The binder covered a surface of the target where helices met the edge of a sheet, with exposed hydrophobic side chains, open backbone groups and a scattering of charges. The target was a two-component transcriptional regulator of the winged helix family, or possibly one domain of it, from the Parcubacteria group.

Target sequence: MKQHTVALIEDDRSLSDILAAELKKAGLVAHQGFNGEEGLKLIESHKPDLILLDITMPKMDGIAMLRELRKREDGKRQTPVFVLTNLDDFGKIAEATELGALGYLQKSEWHLDDVIKKVKETLGISS

Starting binder, a 63-residue minibinder: MSRKEVMAKIAAFFDFNHEMFVKEVNGTLTKEDRKESRRRFKELKELFKEQGHPINREEGPFN

Computed backbone of the complex, before any changes:
């Protein structure tokens, strides 16, 4: 059975560790990046099946990473991206939508089992 | 339209978009699904435009 790989790009170390632990418990490989530059490097190195990207990181760092990723993916299949957001910055959400973000996870209302379910569905993993 | 109502419409679009992606991965995405996706993407673009954040992307994700 192939293990699916998730890249998690989140500058809050405590939140990142919690999410990574839950992904691992679900049988997924989680690679953690803590800024946009680290995110691009780990995406290139590991070719993840899904990206969880925090767009609430300061100075548009998450959006800038996504823009560069989509440039690199021009003419290829786009890696699925879920954005982590509080739905409080419509400009960043609009930009993520422009760049082909698949969906979102609302940071203020997380239920970890729902997050894992959504991740598994995106990856085509049954039940 | 209130901020809360805008957030709800954005959430609804992304829930629909995720459902379409799951159908695509499972090989069950239909022509009718693609048509509805195009319609909803147009509506989302209008919503963002009204909020001062126009989207320049012409085609939706499941065109």
């Amino acid at each position: 059975m192939k293990q699916h790989t998730v890249a998690l790009i989140e500058d809050d170390r405590s939140l990142s560790d919690i999410l990574a632990a839950e992904l691992k418990k679900a049988g997924l490989v989680a690679h953690q990046g803590f800024n946009g530059e680290e995110g691009l490097k780990l995406i290139e190195s590991h070719k993840p099946d899904l990206i969880l990207l925090d767009i609430t990181m300061p100075k548009m760092d998450g959006i800038a990473m996504l823009r560069e990723l989509r440039k690199r993916e021009d003419g290829k299949r786009q890696t699925p991206v879920f954005v982590l957001t509080n739905l409080d910055d419509f400009g960043k959400i609009a930009e993520a939508t422009e760049l082909g973000a698949l969906g979102y996870l609302q940071k203020s209302e997380w239920h970890l089992d729902d997050v894992i379910k959504k991740v598994k569905e995106t990856l085509g993993i049954s039940s | 339209m209130s901020r809360k109502e805008v957030m709800a419409k954005i959430a609804a679009f992304f829930d629909f978009n995720h459902e379409m992606f799951v159908k695509e991965v499972n090989g069950t995405l239909t022509k009718e699904d693609r048509k509805e996706s195009r319609r909803r993407f147009k509506e989302l673009k209008e919503l963002f435009k009204e909020q001062g954040h126009p989207i320049n992307r012409e085609e939706g994700p499941f065109n």

All structures and binding outcomes here were computed predictions, not measurements. The binder's first helix ran from the target's D88 and F90, past L102 and Y104, to K118 and T122. Its second helix and the following loop met the target helix spanning F90 to E98. Throughout, residues numbered above 63 are the target's, and the rest are the binder's. Each design was made from the best so far, the working design, and compared with it.

In the presence of F14->L in the first helix and F41->Y in the second, predicted binding appeared diminished. The F14 ring had reached the target's I93, L102, G103 and Y104, but leucine retained only G103 and Y104. Y41 lost a marginal contact with T97, and N17 lost its hydrogen bond to the L102 backbone. Poorer hydrophobic filling was a plausible cause, though neither mutation was tested alone.

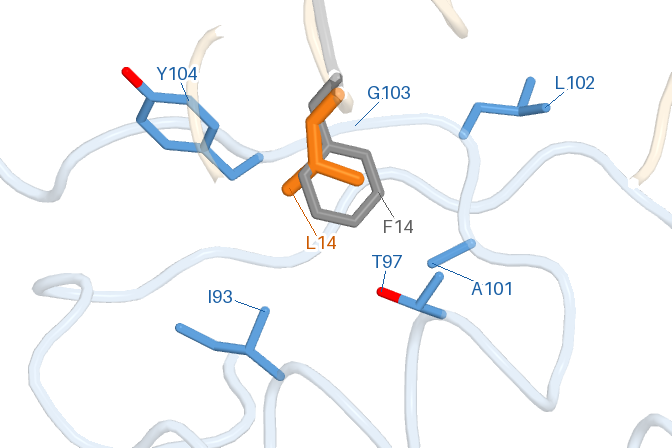
F14->L beside the target's I93, L102, G103 and Y104, with the old side chain gray, the new one orange and target residues blue. In every panel, a dashed line is a polar contact in that particular model; the text follows the consensus of the predictions, so the two can differ.

The next design combined V22->I in the first helix with I55->W in the loop and, on this prediction, would bind more weakly. I22 met the target's E121 as valine had. W55 replaced a nonpolar contact with A94 by a hydrogen bond to its backbone, while F14 shifted from I93 toward T97. The bulky indole may have disturbed the neighboring fit.

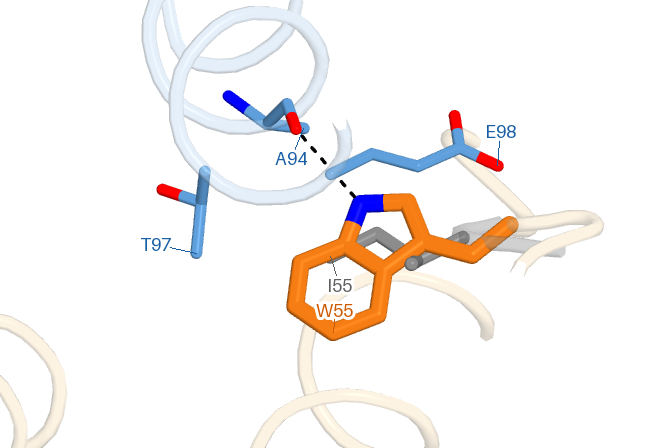
I55->W with the target's A94, T97 and E98.

It seemed that R3->H at the start of the first helix, together with I55->S, left predicted affinity far lower. R3 had hydrogen-bonded to the target's D88 backbone and lain against F90, while I55 had covered A94, T97 and E98. Shortening both could have removed two supports at once, but the complex was modelled too uncertainly to assign new contacts.

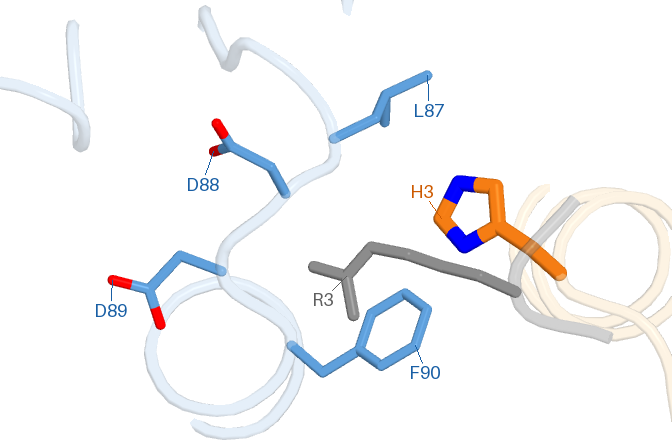
R3->H near the target's D88 and F90.

Of the working design and its A11->W variant, the better predicted binder was the working design. This first-helix alanine had touched the target's Y104, and tryptophan added a hydrogen bond to Q106. However, M7 lost L87, and F14 lost I93 and L102. The large ring appeared to gain its own contacts at its neighbors' expense.

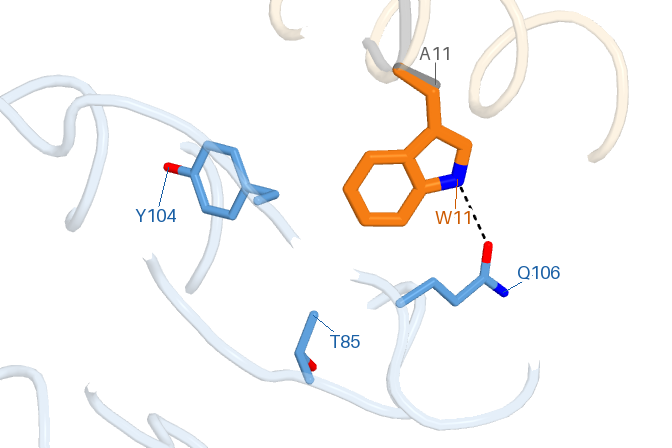
A11->W with the target's Y104 and Q106.

With L44->Q and Q51->F in the second helix, modelled binding appeared greatly diminished. Q44 gave up leucine's faint contact with the target's T97, while F51 met F90 as glutamine had. Elsewhere, R3 and N17 lost their hydrogen bonds to the target backbone, and I55 left A94. The damage seemed to spread well beyond the mutated sites.

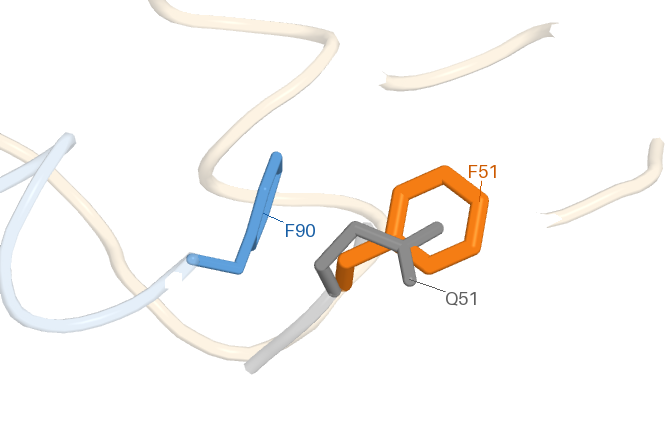
Q51->F beside the target's F90.

The single mutation Q51->D would, on this prediction, make binding much weaker. Aspartate still touched the target's F90, so the contacts offered little explanation. A negative charge may have been unwelcome against an aromatic ring on an already acidic stretch of the target, and aspartate also tends to destabilize helices.

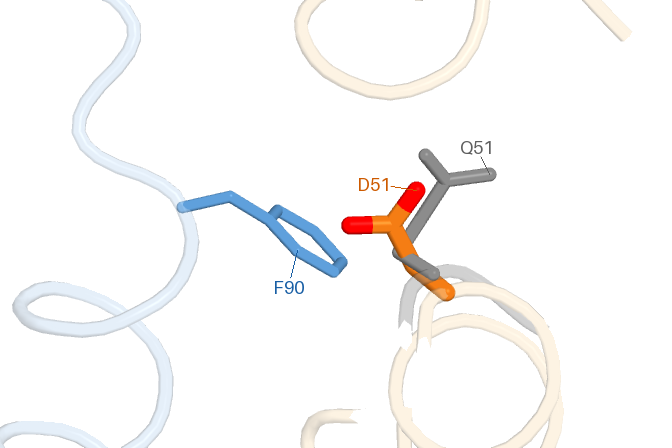
Q51->D beside the target's F90.

H18->S and F21->P, both in the first helix, seemed to leave computed affinity much lower. H18 had touched the target's F82, K118 and E121 and hydrogen-bonded to T122. Serine kept K118 and a bond to T122 through its own backbone. F21 had covered P80, L102 and T122, of which proline kept only T122. Besides shedding contact surface, the design probably strained the helix, since proline cannot donate a backbone hydrogen bond.

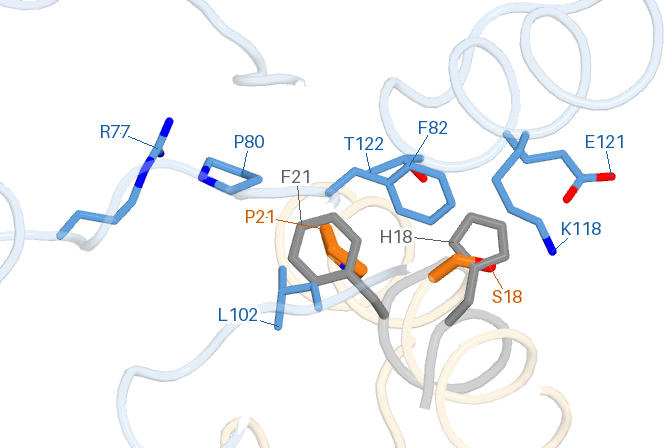
H18->S and F21->P with the target's P80, F82, L102, K118, E121 and T122.

Between the working design and the M7->Q variant, the better predicted binder was the variant. From the first helix, glutamine preserved methionine's contacts with the target's L87 and F90 and added a hydrogen bond to the L87 backbone. A side chain of similar length with a polar tip evidently suited a loop offering both nonpolar surface and exposed backbone. The variant became the working design.

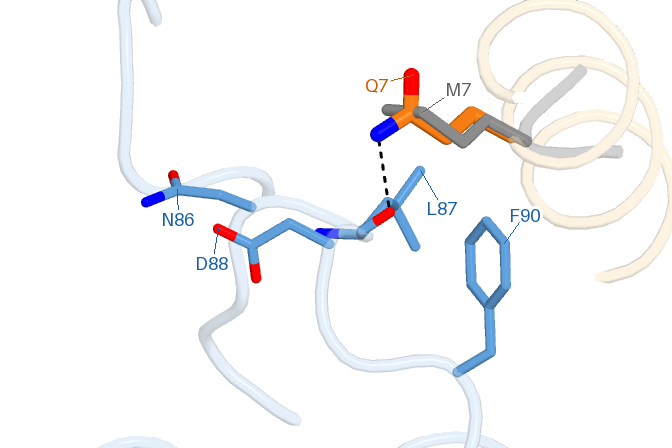
M7->Q with the target's L87, D88 and F90.

In the presence of R3->Y and N17->V in the first helix, predicted binding appeared sharply diminished. Y3 kept the hydrogen bond to the target's D88 backbone and the contact with F90, but carried no positive charge. V17 touched L102 without being able to bond to its backbone as asparagine had, and F14 lost I93. The missing charge, the missing bond or both could have been responsible.

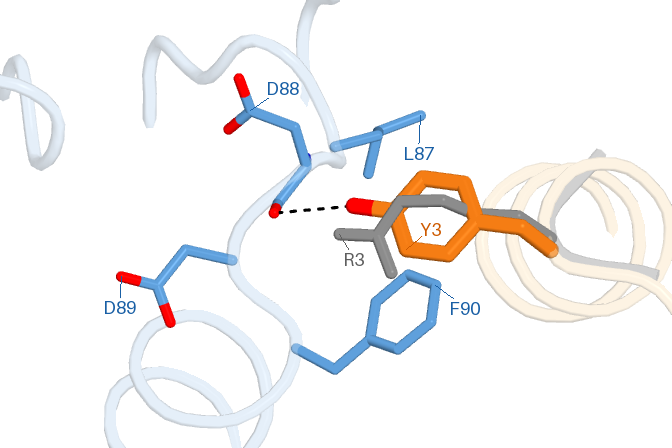
R3->Y with the target's D88 and F90.

On this prediction, F21->I in the first helix with H53->F in the loop would make binding stronger. I21 kept the target's L102 and T122 and exchanged P80 for F82. F53 met F90 and G91 as histidine had, but with a less polar ring. Meanwhile F14 reached L87, and H18 left F82 and hydrogen-bonded to E121. Closer hydrophobic matching at either site was a reasonable inference, and both mutations were carried forward.

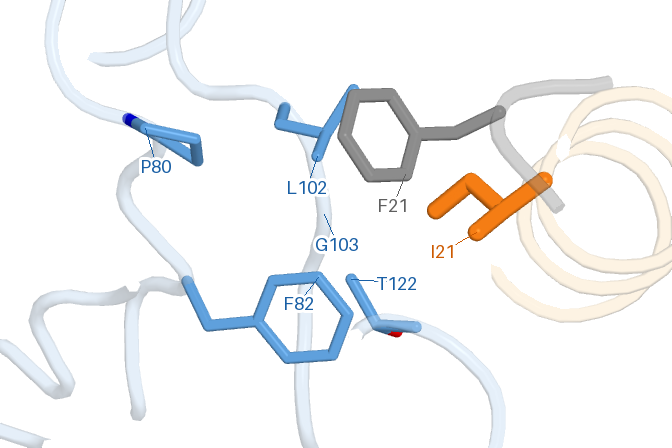
F21->I with the target's P80, F82, L102 and T122.

It seemed that Q51->L in the second helix and R57->E in the loop left modelled affinity lower. Leucine firmed up what had become a slight contact with the target's F90. R57, however, had made hydrogen bonds with E98 involving the backbone of each residue, and glutamate hardly reached it. Repulsion between the acidic side chains may have outweighed any gain at F90.

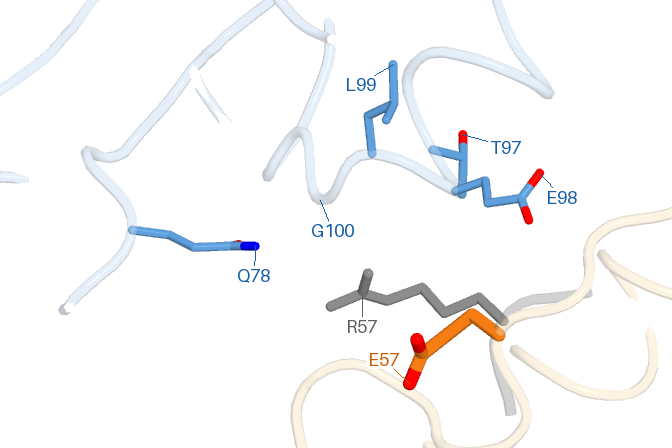
R57->E near the target's E98.

Of the working design and a variant with Q7->M and H18->F in the first helix, the prediction favored the working design. Methionine gave up the hydrogen bond to the target's L87 backbone, and phenylalanine gave up that to E121. Both stayed against the same target residues, which suggested that nonpolar contact alone was a poor substitute at one or both sites.

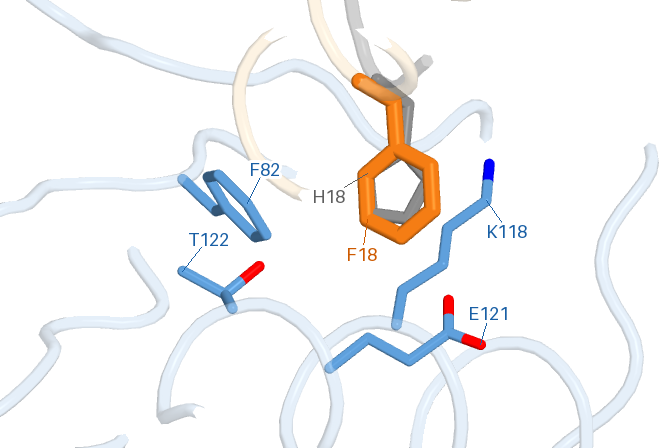
H18->F with the target's K118 and E121.

With R3->K, predicted binding appeared essentially unaffected. Lysine stayed against the target's F90 and replaced arginine's bond to the D88 backbone with a salt bridge to its side chain, while Q7 also bonded to D88. Either long, positive side chain seemed to serve here. The working design kept arginine.

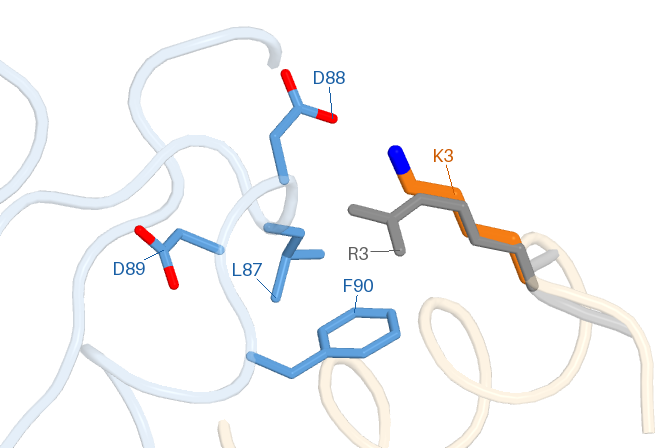
R3->K with the target's D88 and F90.

H18->W would, on this prediction, make binding weaker. Tryptophan kept the target's K118 and reached F82 and L105, but lost histidine's hydrogen bond to E121. This single mutation supported the idea that a compact polar ring suited this charged patch better than a larger hydrophobic one.

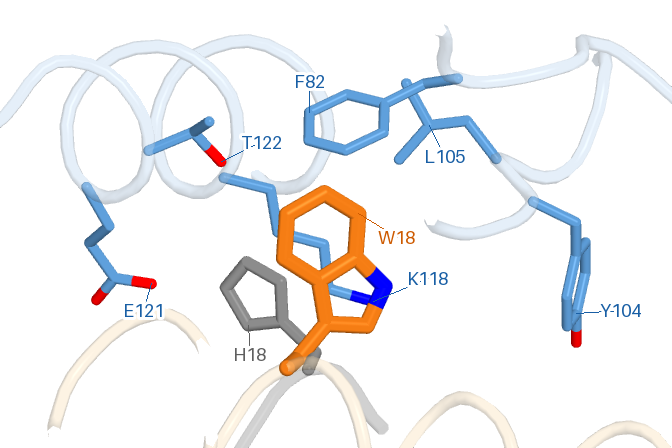
H18->W with the target's F82, L105, K118 and E121.

N17->R in the first helix and L44->F in the second seemed to leave computed affinity higher. Arginine preserved the hydrogen bond to the target's L102 backbone and was long enough to lie against Y104 as well. Phenylalanine made full contact with T97, which leucine had only grazed. Q7 also bonded to D88, although I55 lost E98. Greater reach may have helped at either position, and both mutations entered the working design.

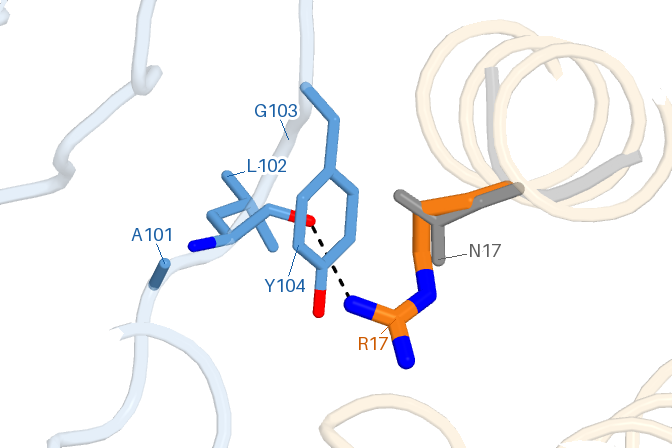
N17->R with the target's L102 and Y104.

Set against its I21->S variant, the working design was the better predicted binder. Serine hydrogen-bonded to the target's T122 but abandoned F82 and L102, while V25 lost T122 and F44 lost T97. The new bond apparently could not compensate for leaving a hydrophobic patch uncovered.

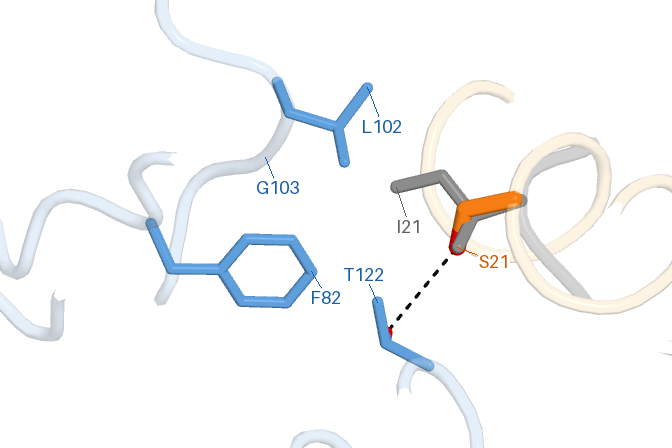
I21->S with the target's F82, L102 and T122.

In the presence of Q7->M and I10->P, modelled binding appeared greatly diminished. M7 lacked glutamine's hydrogen bonds to the target's L87 and D88. I10 had rested against L87 and F90, whereas proline made no lasting contact, and R3 lost both D88 and F90. Proline probably distorted this end of the first helix, compounding a reversal of the earlier gain at position 7.

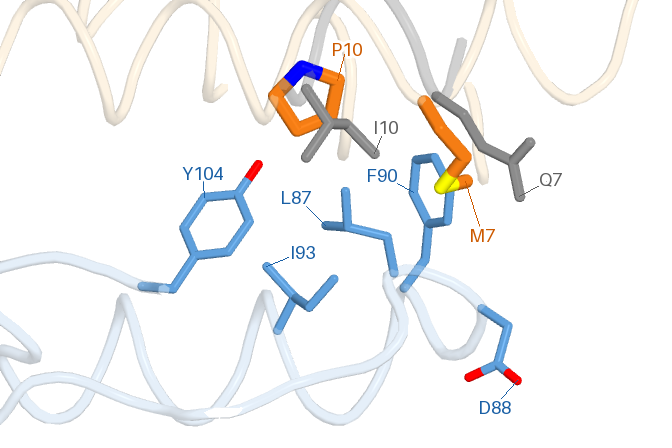
Q7->M and I10->P with the target's L87, D88 and F90.

On this prediction, F44->L in the second helix with N56->D in the loop would make binding weaker. L44 again only brushed the target's T97, and F14 slid from T85, L87 and I93 toward L102 and G103. D56 kept its backbone hydrogen bond to E98 but brought a like charge close to it. Either the smaller side chain or the added charge could have accounted for the loss.

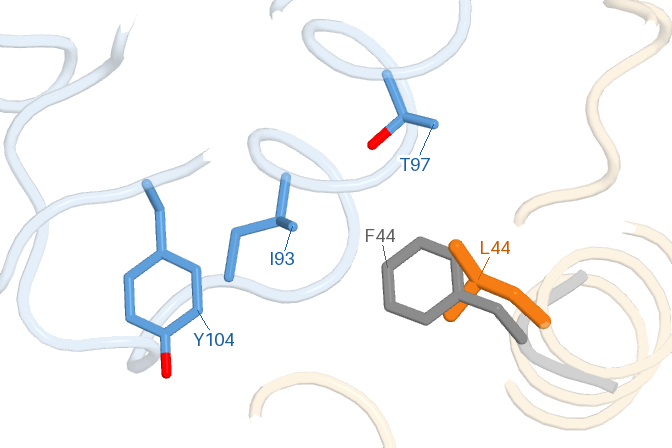
F44->L near the target's I93 and T97.

The best design overall carried M7->Q, N17->R, F21->I, L44->F and H53->F. It was predicted to bind far better than the starting binder, with a confidently modelled interface.

Final binder: MSRKEVQAKIAAFFDFRHEMIVKEVNGTLTKEDRKESRRRFKEFKELFKEQGFPINREEGPFN

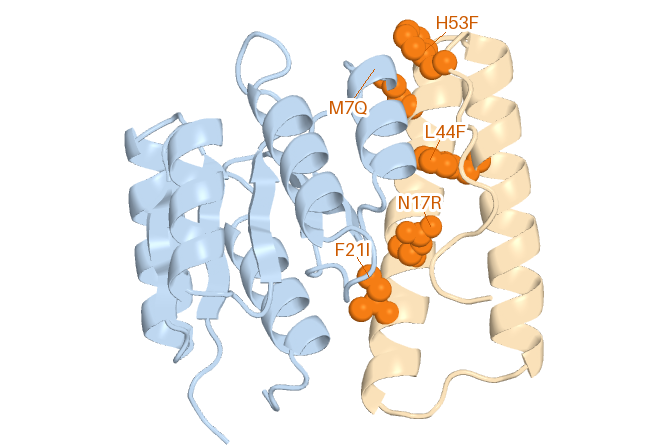
The whole final complex, with the target pale blue, the binder pale orange and the side chains that differ from the start as orange spheres.

Taken together, the predictions favored a well-filled hydrophobic center. The binder's F14 covered the target's L87, I93 and Y104, while I10, F48 and F53 gathered around F90. I21 covered F82 and L102, and F44 and I55 met T97. Around this center they favored polar side chains able to reach a partner: arginine or lysine at position 3 for D88, glutamine at 7 for the L87 backbone, arginine at 17 for the L102 backbone and Y104, histidine at 18 for E121, and arginine at 57 for E98. The evidence was most direct at positions 7, 18 and 21 and for the interchangeable residues at 3, where single mutations were tested.

The predictions disfavored tryptophan at 11 or 18, serine at 21 and aspartate at 51. Less certainly, because other mutations accompanied them, they argued against proline in the first helix, a smaller side chain at 14, tryptophan or serine at 55, and acidic residues facing the target's E98.